Side-chain variation at the interface of a nanobody and a bacterial ABM domain-containing protein

The surface that the nanobody covers on its target, a bacterial ABM domain-containing protein, is made of helices, neighbouring strands and a short loop. Charged residues lie among methionines and other nonpolar side chains, so the chemistry of the site changes over short distances. All structures and effects on binding described here are computed rather than measured.

The target sequence is: MTYGCIVSMKTTPGSRDEVVAILLGAADGLPAAGCDAYVVGLADDDDVTIWVTEVWRSKEHHDASLELPEARAAMGKAMPLLTGEFTKQELAIAGGLGL

The starting nanobody sequence is: EVQLVESGGGLVQPGGSLTLSCAASGSIGSNNVMAWYRQAPGKKRELVAGILDDGTLFYADSVKGRFTISRDNAKNSVYLQMNSLRAEDTAVYYCAVIDLNDFEATHWGQGTLVTVSS

Structure prediction before any mutation:
């Protein structure tokens, strides 16, 4: 089943652009890992919240990607800039334009 | 349901040391981060240190070289050794568990107060 999730995270003040750069910089390898979409958005109602929308071939592809050395290295760079406030909604993807 | 219990906070003089401990009860899953955050009055909560289940470490720049995080996976416990403490380290320290596979809301402890004062 095509897997999706929508994740939010909050950065420390002044750090949002740096975290976005880390996330986008780590995205180059995601298509090979089974990612079909990886969209990084900035909330329009504050200066610290990032939303990431993801679509994957399967949940197993998504879960395996989190164990890749590149993903863990990006996490180590980003986590000091994050407040620890995360939310996630998992989705079964029914389809979509661009997919 | 995950419950987190912190201990080890207290009053210490500048230059002193403390060890914080946190034990998680219940299932924390695989592929997780155990971390310490702190919040001083009037400030946002900030990361102090974190450690993945595979031992990968990360620290805030303000504590590098002074604080050491470790974890005991068999006990689902995380520890923070704080050395060379300064007045600016005064805060409530929170233990946190973040499940990276099933990103639920972060699980937080109730906090333990660390006061660094003469």
């Amino acid at each position: 089943m095509t897997y999706g999730c929508i994740v939010s995270m909050k950065t420390t003040p002044g750090s949002r652009d740096e975290v976005v750069a880390i996330l986008l910089g780590a995205a180059d390898g995601l298509p090979a890992a089974g990612c079909d979409a990886y969209v990084v958005g900035l909330a329009d109602d504050d200066d610290v919240t990032i939303w990431v929308t993801e679509v994957w071939r399967s949940k197993e592809h998504h879960d395996a990607s989190l164990e890749l050395p590149e993903a863990r290295a990006a996490m180590g760079k980003a986590m000091p800039l994050l407040t620890g406030e995360f939310t996630k909604q998992e989705l079964a993807i029914a389809g979509g334009l661009g997919l | 349901e995950v419950q987190l219990v912190e201990s080890g906070g207290g009053l210490v003089q500048p230059g002193g040391s403390l060890t914080l401990s946190c034990a998680a009860s219940g299932s924390i899953g695989s592929n997780n981060v155990m971390a310490w955050y702190r919040q001083a009055p009037g400030k946002k909560r900030e990361l102090v240190a974190g450690i993945l289940d595979d031992g990968t470490l990360f620290y805030a720049d303000s504590v590098k070289g002074r604080f050491t995080i470790s974890r005991d996976n068999a006990k689902n416990s995380v520890y923070l050794q704080m050395n060379s403490l300064r007045a600016e380290d005064t805060a409530v320290y929170y233990c946190a568990v973040i499940d990276l596979n099933d990103f639920e809301a972060t699980h937080w402890g109730q906090g333990t107060l660390v006061t660094v004062s003469s």

Residues are numbered sequentially along each chain, without an antibody numbering scheme. In the starting model, the binder's CDR1 and CDR2 gather around target R72, and CDR2 extends to target G76, M79 and P80. CDR3 reaches target M75 and the strand residues V7, F86 and K88, while framework residues Y37 and L47 rest on target T83 and G84, and M79 and P80, respectively. Each variant is compared with the parent sequence, meaning the best design up to that point.

The first variant carries D102->R in CDR3, reversing the charge of a residue that only grazes target K88. Predicted binding is essentially unchanged, and the parent sequence is kept. The arginine is just as marginal a neighbour of K88, which suggests that the position is too loosely engaged for its charge to matter.

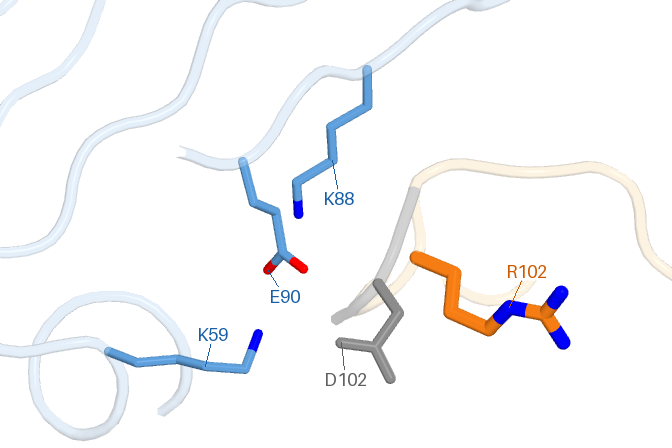
D102->R beside target K59, K88 and E90, with the old side chain in gray, the new one in orange and target residues in blue. Dashes in these pictures mark polar contacts in a single prediction; the text counts only contacts that most of the models share.

In CDR2, F58->V shrinks an aromatic side chain that lies against target G76, M79 and P80. The mutation is expected neither to help nor to hurt, and it is not retained. Valine touches the same three residues, while binder F103 gains contact with target M75 and binder E104 with target T87 and K88. These additions may offset the loss of the ring.

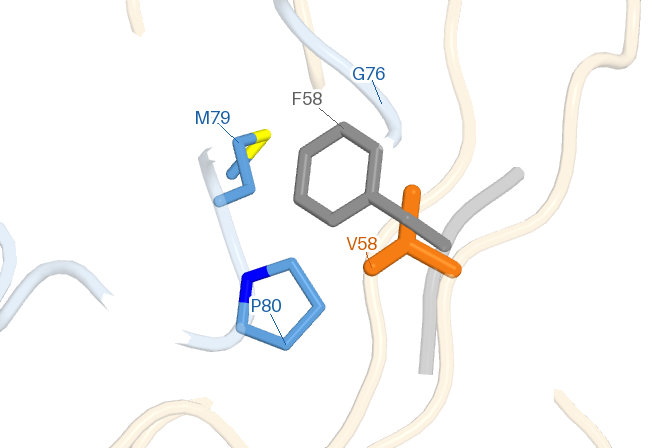
F58->V with target G76, M79 and P80.

S30->R places a long, positively charged side chain in CDR1, where serine has no persistent contact with the target. This is expected to help binding, and R30 enters the parent sequence. The arginine forms a salt bridge with target E67, so the gain probably comes from reaching a complementary charge that serine is too short to engage.

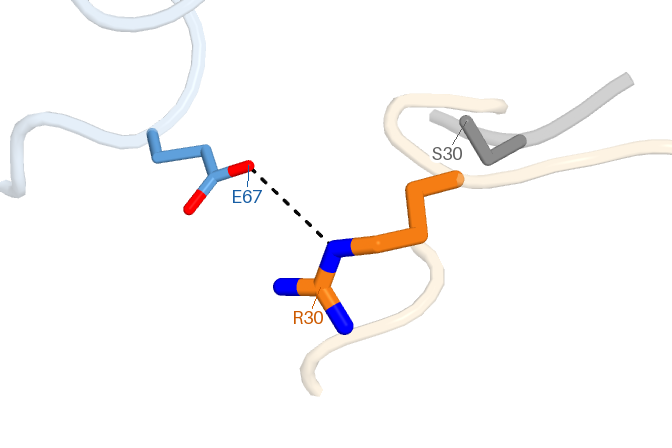
S30->R with target E67.

Binder L52, in CDR2, rests against target R72, and L52->Q exchanges it for a polar amide. The change is predicted to hurt, so leucine stays. Glutamine only brushes target R72, M75 and G76. Elsewhere, binder W108 gains contact with target G84, but binder N101 loses a hydrogen bond that it makes to target D63 in the parent. Arginine has a hydrocarbon stem beneath its charged tip, and leucine is plausibly the better packing partner for it.

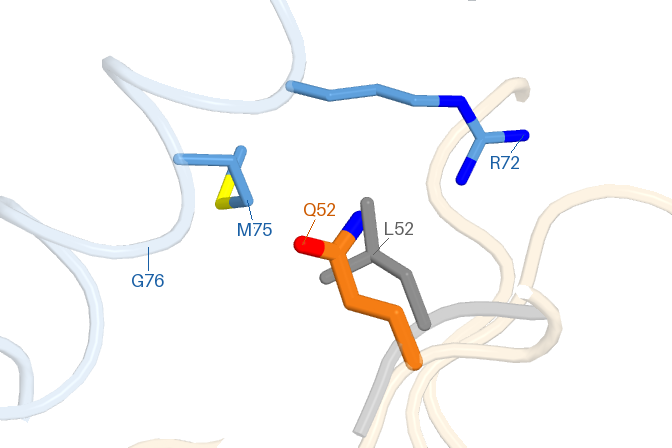
L52->Q with target R72, M75 and G76.

The mutation A105->I enlarges a CDR3 residue that makes no steady contact with the target. It is expected to help and is carried forward alongside R30. The isoleucine itself makes only light contact with target G84, but binder F103 now also packs against target M9 and K88. The benefit may therefore be partly indirect, with the branched side chain settling CDR3 against the strands.

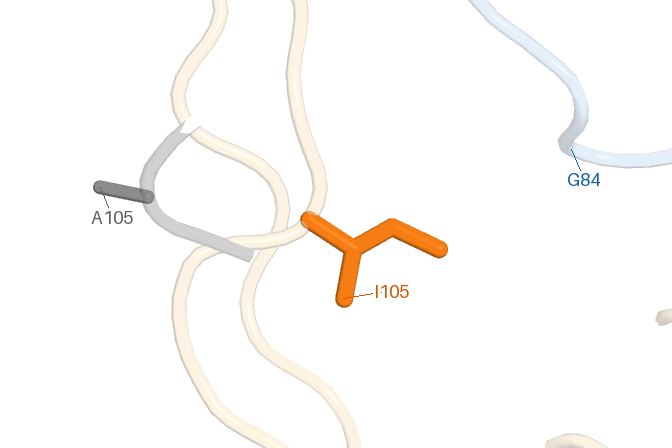
A105->I near target G84, with the old binder superimposed on the new pose.

F58->Y adds a hydroxyl to the binder ring that covers target G76, M79 and P80. Predicted binding suffers greatly, and phenylalanine is kept. Tyrosine retains those contacts and adds target M75, but the hydrogen bond from binder N101 to target D63 and the contact of binder F103 with target K88 both disappear. One reading is that accommodating a hydroxyl on this nonpolar patch shifts the binder enough to disturb CDR3.

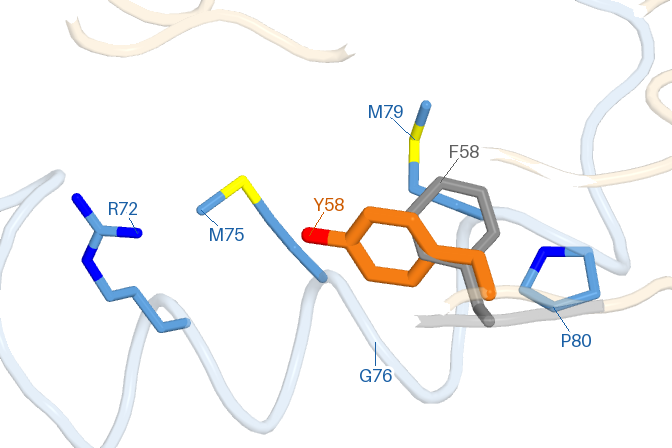
F58->Y with target R72, M75, G76, M79 and P80.

The aspartate replaced in D54->V, in CDR2, both packs against target R72 and forms a salt bridge with it. This variant is expected to hurt binding severely and is set aside. Valine still touches R72 but cannot pair with its charge, and the links from binder N101 to target D63 and from binder F103 to target K88 are lost too. The negative charge appears important even with binder D53 next door.

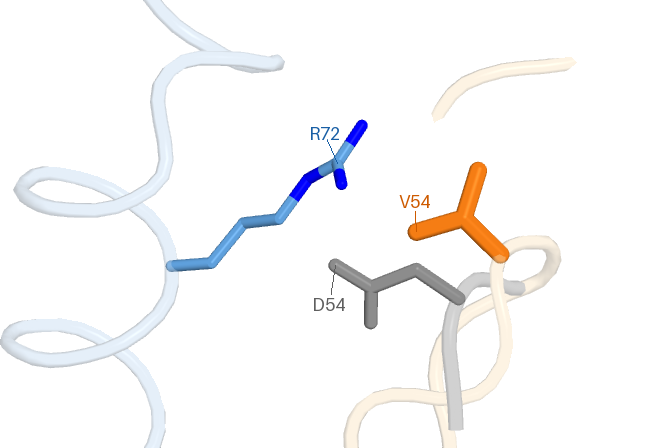
D54->V with target R72.

In CDR3, F103->Y alters the ring that sits on target V7, M9, F86 and K88. A large loss in binding is predicted, and the parent sequence stands. Tyrosine makes a hydrogen bond to target H62 and keeps V7, F86 and K88, but gives up M9. The new bond probably fails to repay the cost of burying a polar group and repositioning the ring in a mostly hydrophobic site.

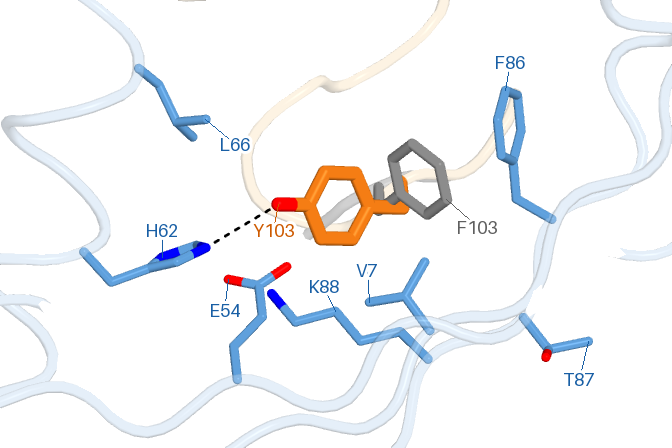
F103->Y among target V7, E54, H62, L66, F86, T87 and K88.

F103->V puts a small branched side chain in place of the same ring, with its contacts to target V7, M9, F86 and K88. It is expected to hurt and is not adopted. Valine reaches F86 and K88 but neither V7 nor M9. Taken with the tyrosine variant, this suggests that the site needs both bulk and nonpolar character, and that underfilling it costs less than adding a hydroxyl.

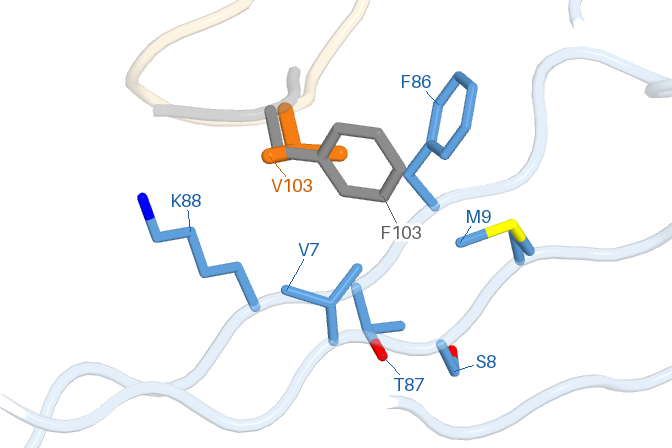
F103->V with target V7, S8, M9, F86, T87 and K88.

Binder T56 lies in CDR2 at the fringe of target R72 and G76, and T56->K lengthens it and gives it a positive charge. The prediction is that this hurts, so threonine remains. Lysine packs against R72, while binder F103 loses contact with target K88. A likely cause is the arrival of a positive charge beside an arginine that the binder otherwise holds with aspartates.

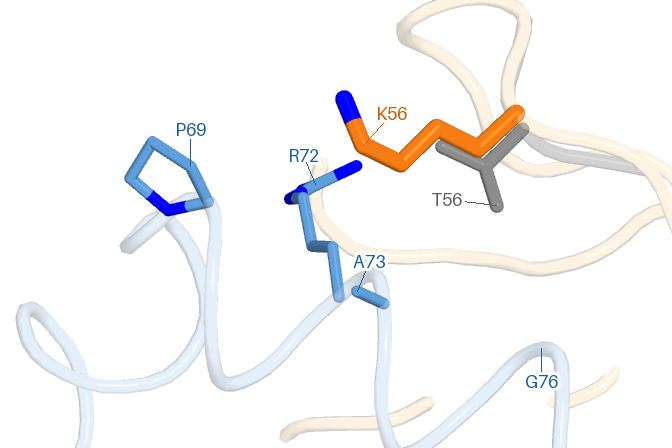
T56->K with target P69, R72, A73 and G76.

With N31->W, a large aromatic group replaces a CDR1 asparagine that touches target E67 and hydrogen bonds to target R72. The mutation is expected to hurt, and the parent sequence is unchanged. Tryptophan spreads over target D63, L66 and E67 and hydrogen bonds to E67, but the bond to R72 is gone, as is the contact of binder F103 with target K88. Its bulk may disturb the neighbouring interface more than its added packing is worth.

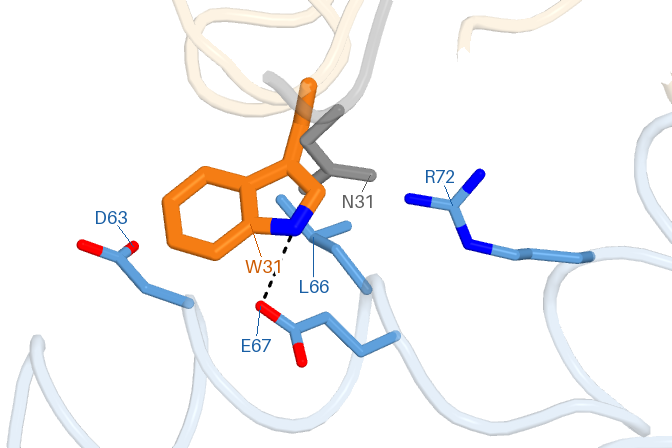
N31->W with target D63, L66, E67 and R72.

F58->I substitutes a branched aliphatic side chain for the binder ring on target G76, M79 and P80. This is predicted to hurt considerably, and F58 is retained. Isoleucine touches the same residues, and binder I98 gains contact with target M79, so the contacts do not explain the loss. Nor can a ring be called essential, since valine is tolerated here, although in an earlier parent sequence.

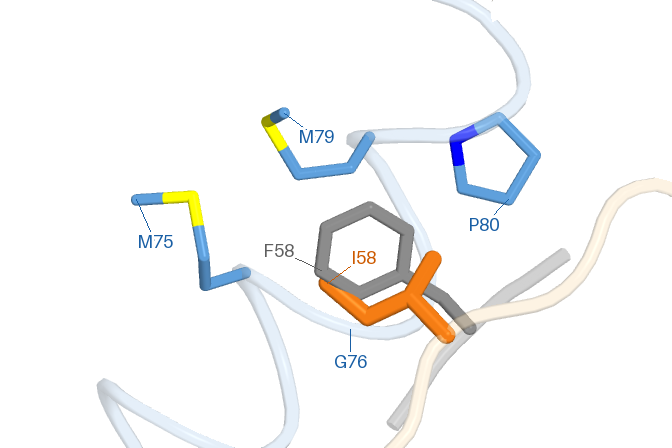
F58->I with target M75, G76, M79 and P80.

In CDR3, N101 hydrogen bonds to target D63 and makes a backbone hydrogen bond to target K88. The variant N101->D keeps its shape while adding a negative charge. It is expected to hurt badly and is discarded. The backbone bond survives and the aspartate touches target L66, but its carboxylate now lies close to that of D63, and binder F103 loses contact with K88. Repulsion in place of a hydrogen bond is the probable explanation.

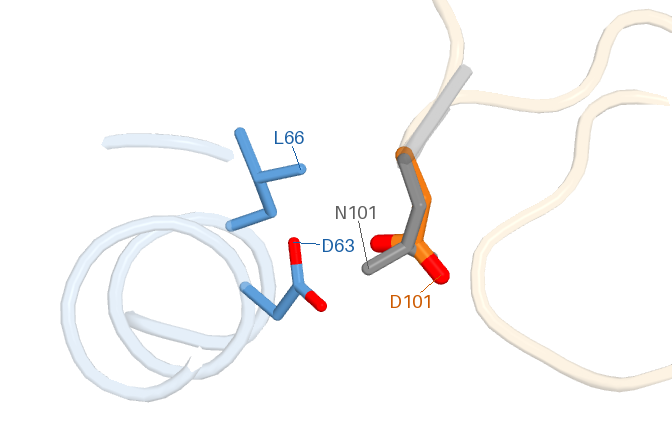
N101->D with target D63 and L66.

F58->H brings a smaller, more polar ring to the binder position facing target G76, M79 and P80. Modelled binding is much poorer, and the mutation is not kept. No reliable pose emerges for this variant, so its contacts cannot be interpreted. A poor match between histidine and the nonpolar patch is possible, but remains conjecture.

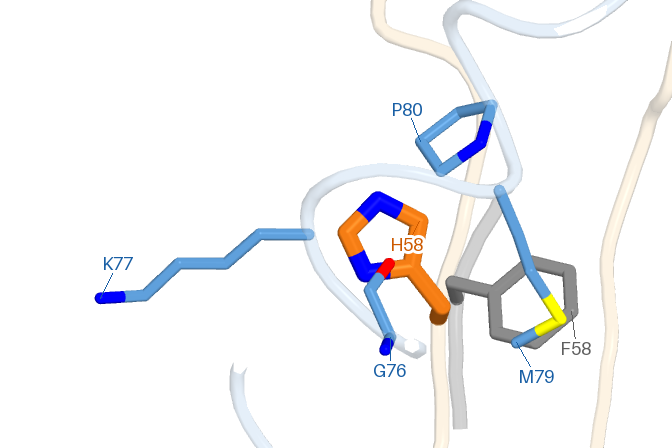
F58->H with target G76, K77, M79 and P80.

N31->Q extends by one methylene the binder amide that contacts target E67 and hydrogen bonds to target R72. The expected effect is about neutral, and asparagine stays. Glutamine trades the R72 bond for hydrogen bonds to target E67 and the backbone of target D63, and packs against L66 and E67. The two arrangements seem comparable, which suggests that losing the R72 bond does not alone account for the tryptophan result.

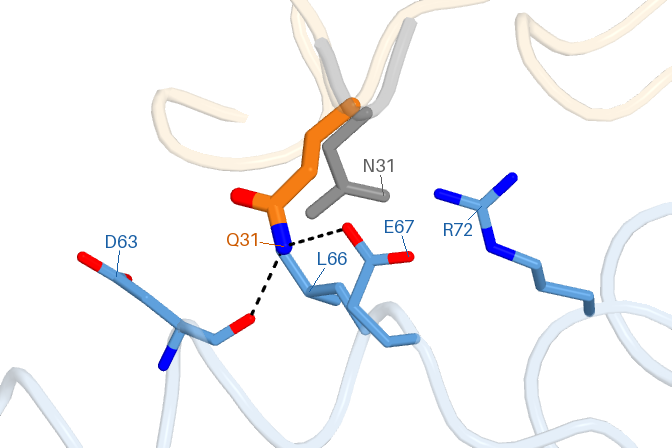
N31->Q with target D63, L66, E67 and R72.

N101->I puts a hydrophobic side chain in place of the CDR3 asparagine that hydrogen bonds to target D63 and, through the backbone, to target K88. The mutation is expected to help, and it joins the parent sequence. Isoleucine preserves the backbone bond and packs against target D63 and L66. Nonpolar packing here apparently outweighs a side-chain hydrogen bond that must compete with water, and it avoids the repulsion that aspartate introduces.

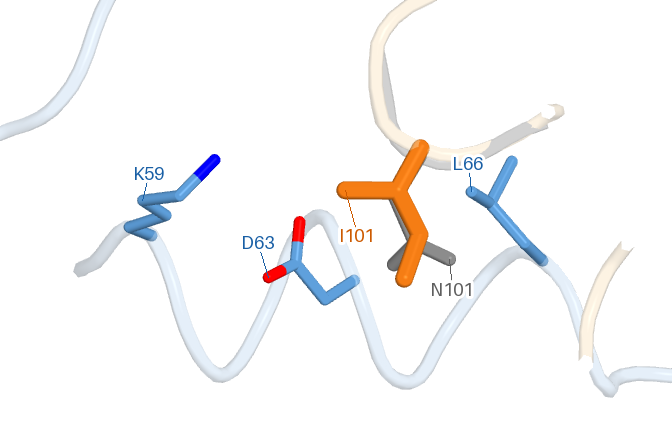
N101->I with target K59, D63 and L66.

The best design overall combines S30->R, A105->I and N101->I. It is predicted to bind far better than the starting nanobody, and its interface is modelled with confidence.

Its sequence is: EVQLVESGGGLVQPGGSLTLSCAASGSIGRNNVMAWYRQAPGKKRELVAGILDDGTLFYADSVKGRFTISRDNAKNSVYLQMNSLRAEDTAVYYCAVIDLIDFEITHWGQGTLVTVSS

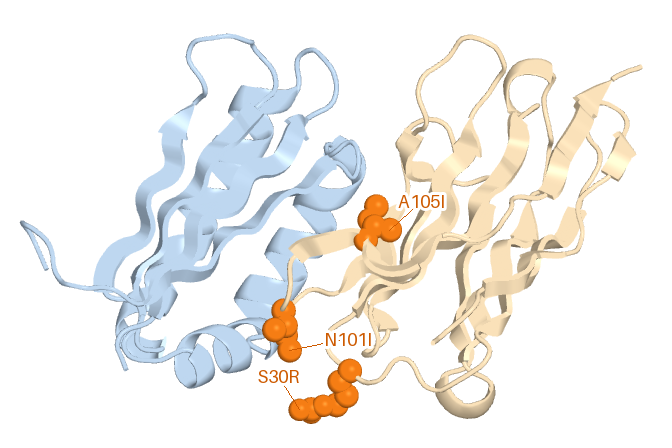
The final complex, with the target in pale blue, the binder in pale orange and the side chains from S30->R, N101->I and A105->I as orange spheres.

The predictions favor a binder that matches the charges on the target's helices and covers the adjacent nonpolar patches closely. Target R72 is best met by binder aspartates at 53 and 54, with leucine at 52 packed alongside, and target E67 by arginine at 30, with an amide side chain at 31. Phenylalanine is preferred at binder 103, against target V7, M9, F86 and K88, and is the safest choice at binder 58, which shares target M79 and P80 with framework L47. In CDR3, L100 covers target M75, and isoleucines suit position 101, over target D63 and L66, and position 105, beside target G84, whereas the charge at 102 appears to matter little.

The same predictions disfavor removing the charge of binder D54, placing a positive charge beside target R72 or a negative one beside target D63, and introducing glutamine at binder 52 or tryptophan at 31. They also weigh against tyrosine at either phenylalanine position, histidine or isoleucine at 58, and a side chain as small as valine at 103. On this surface, an added contact or hydrogen bond is most likely to help when the existing ones are left in place or well replaced.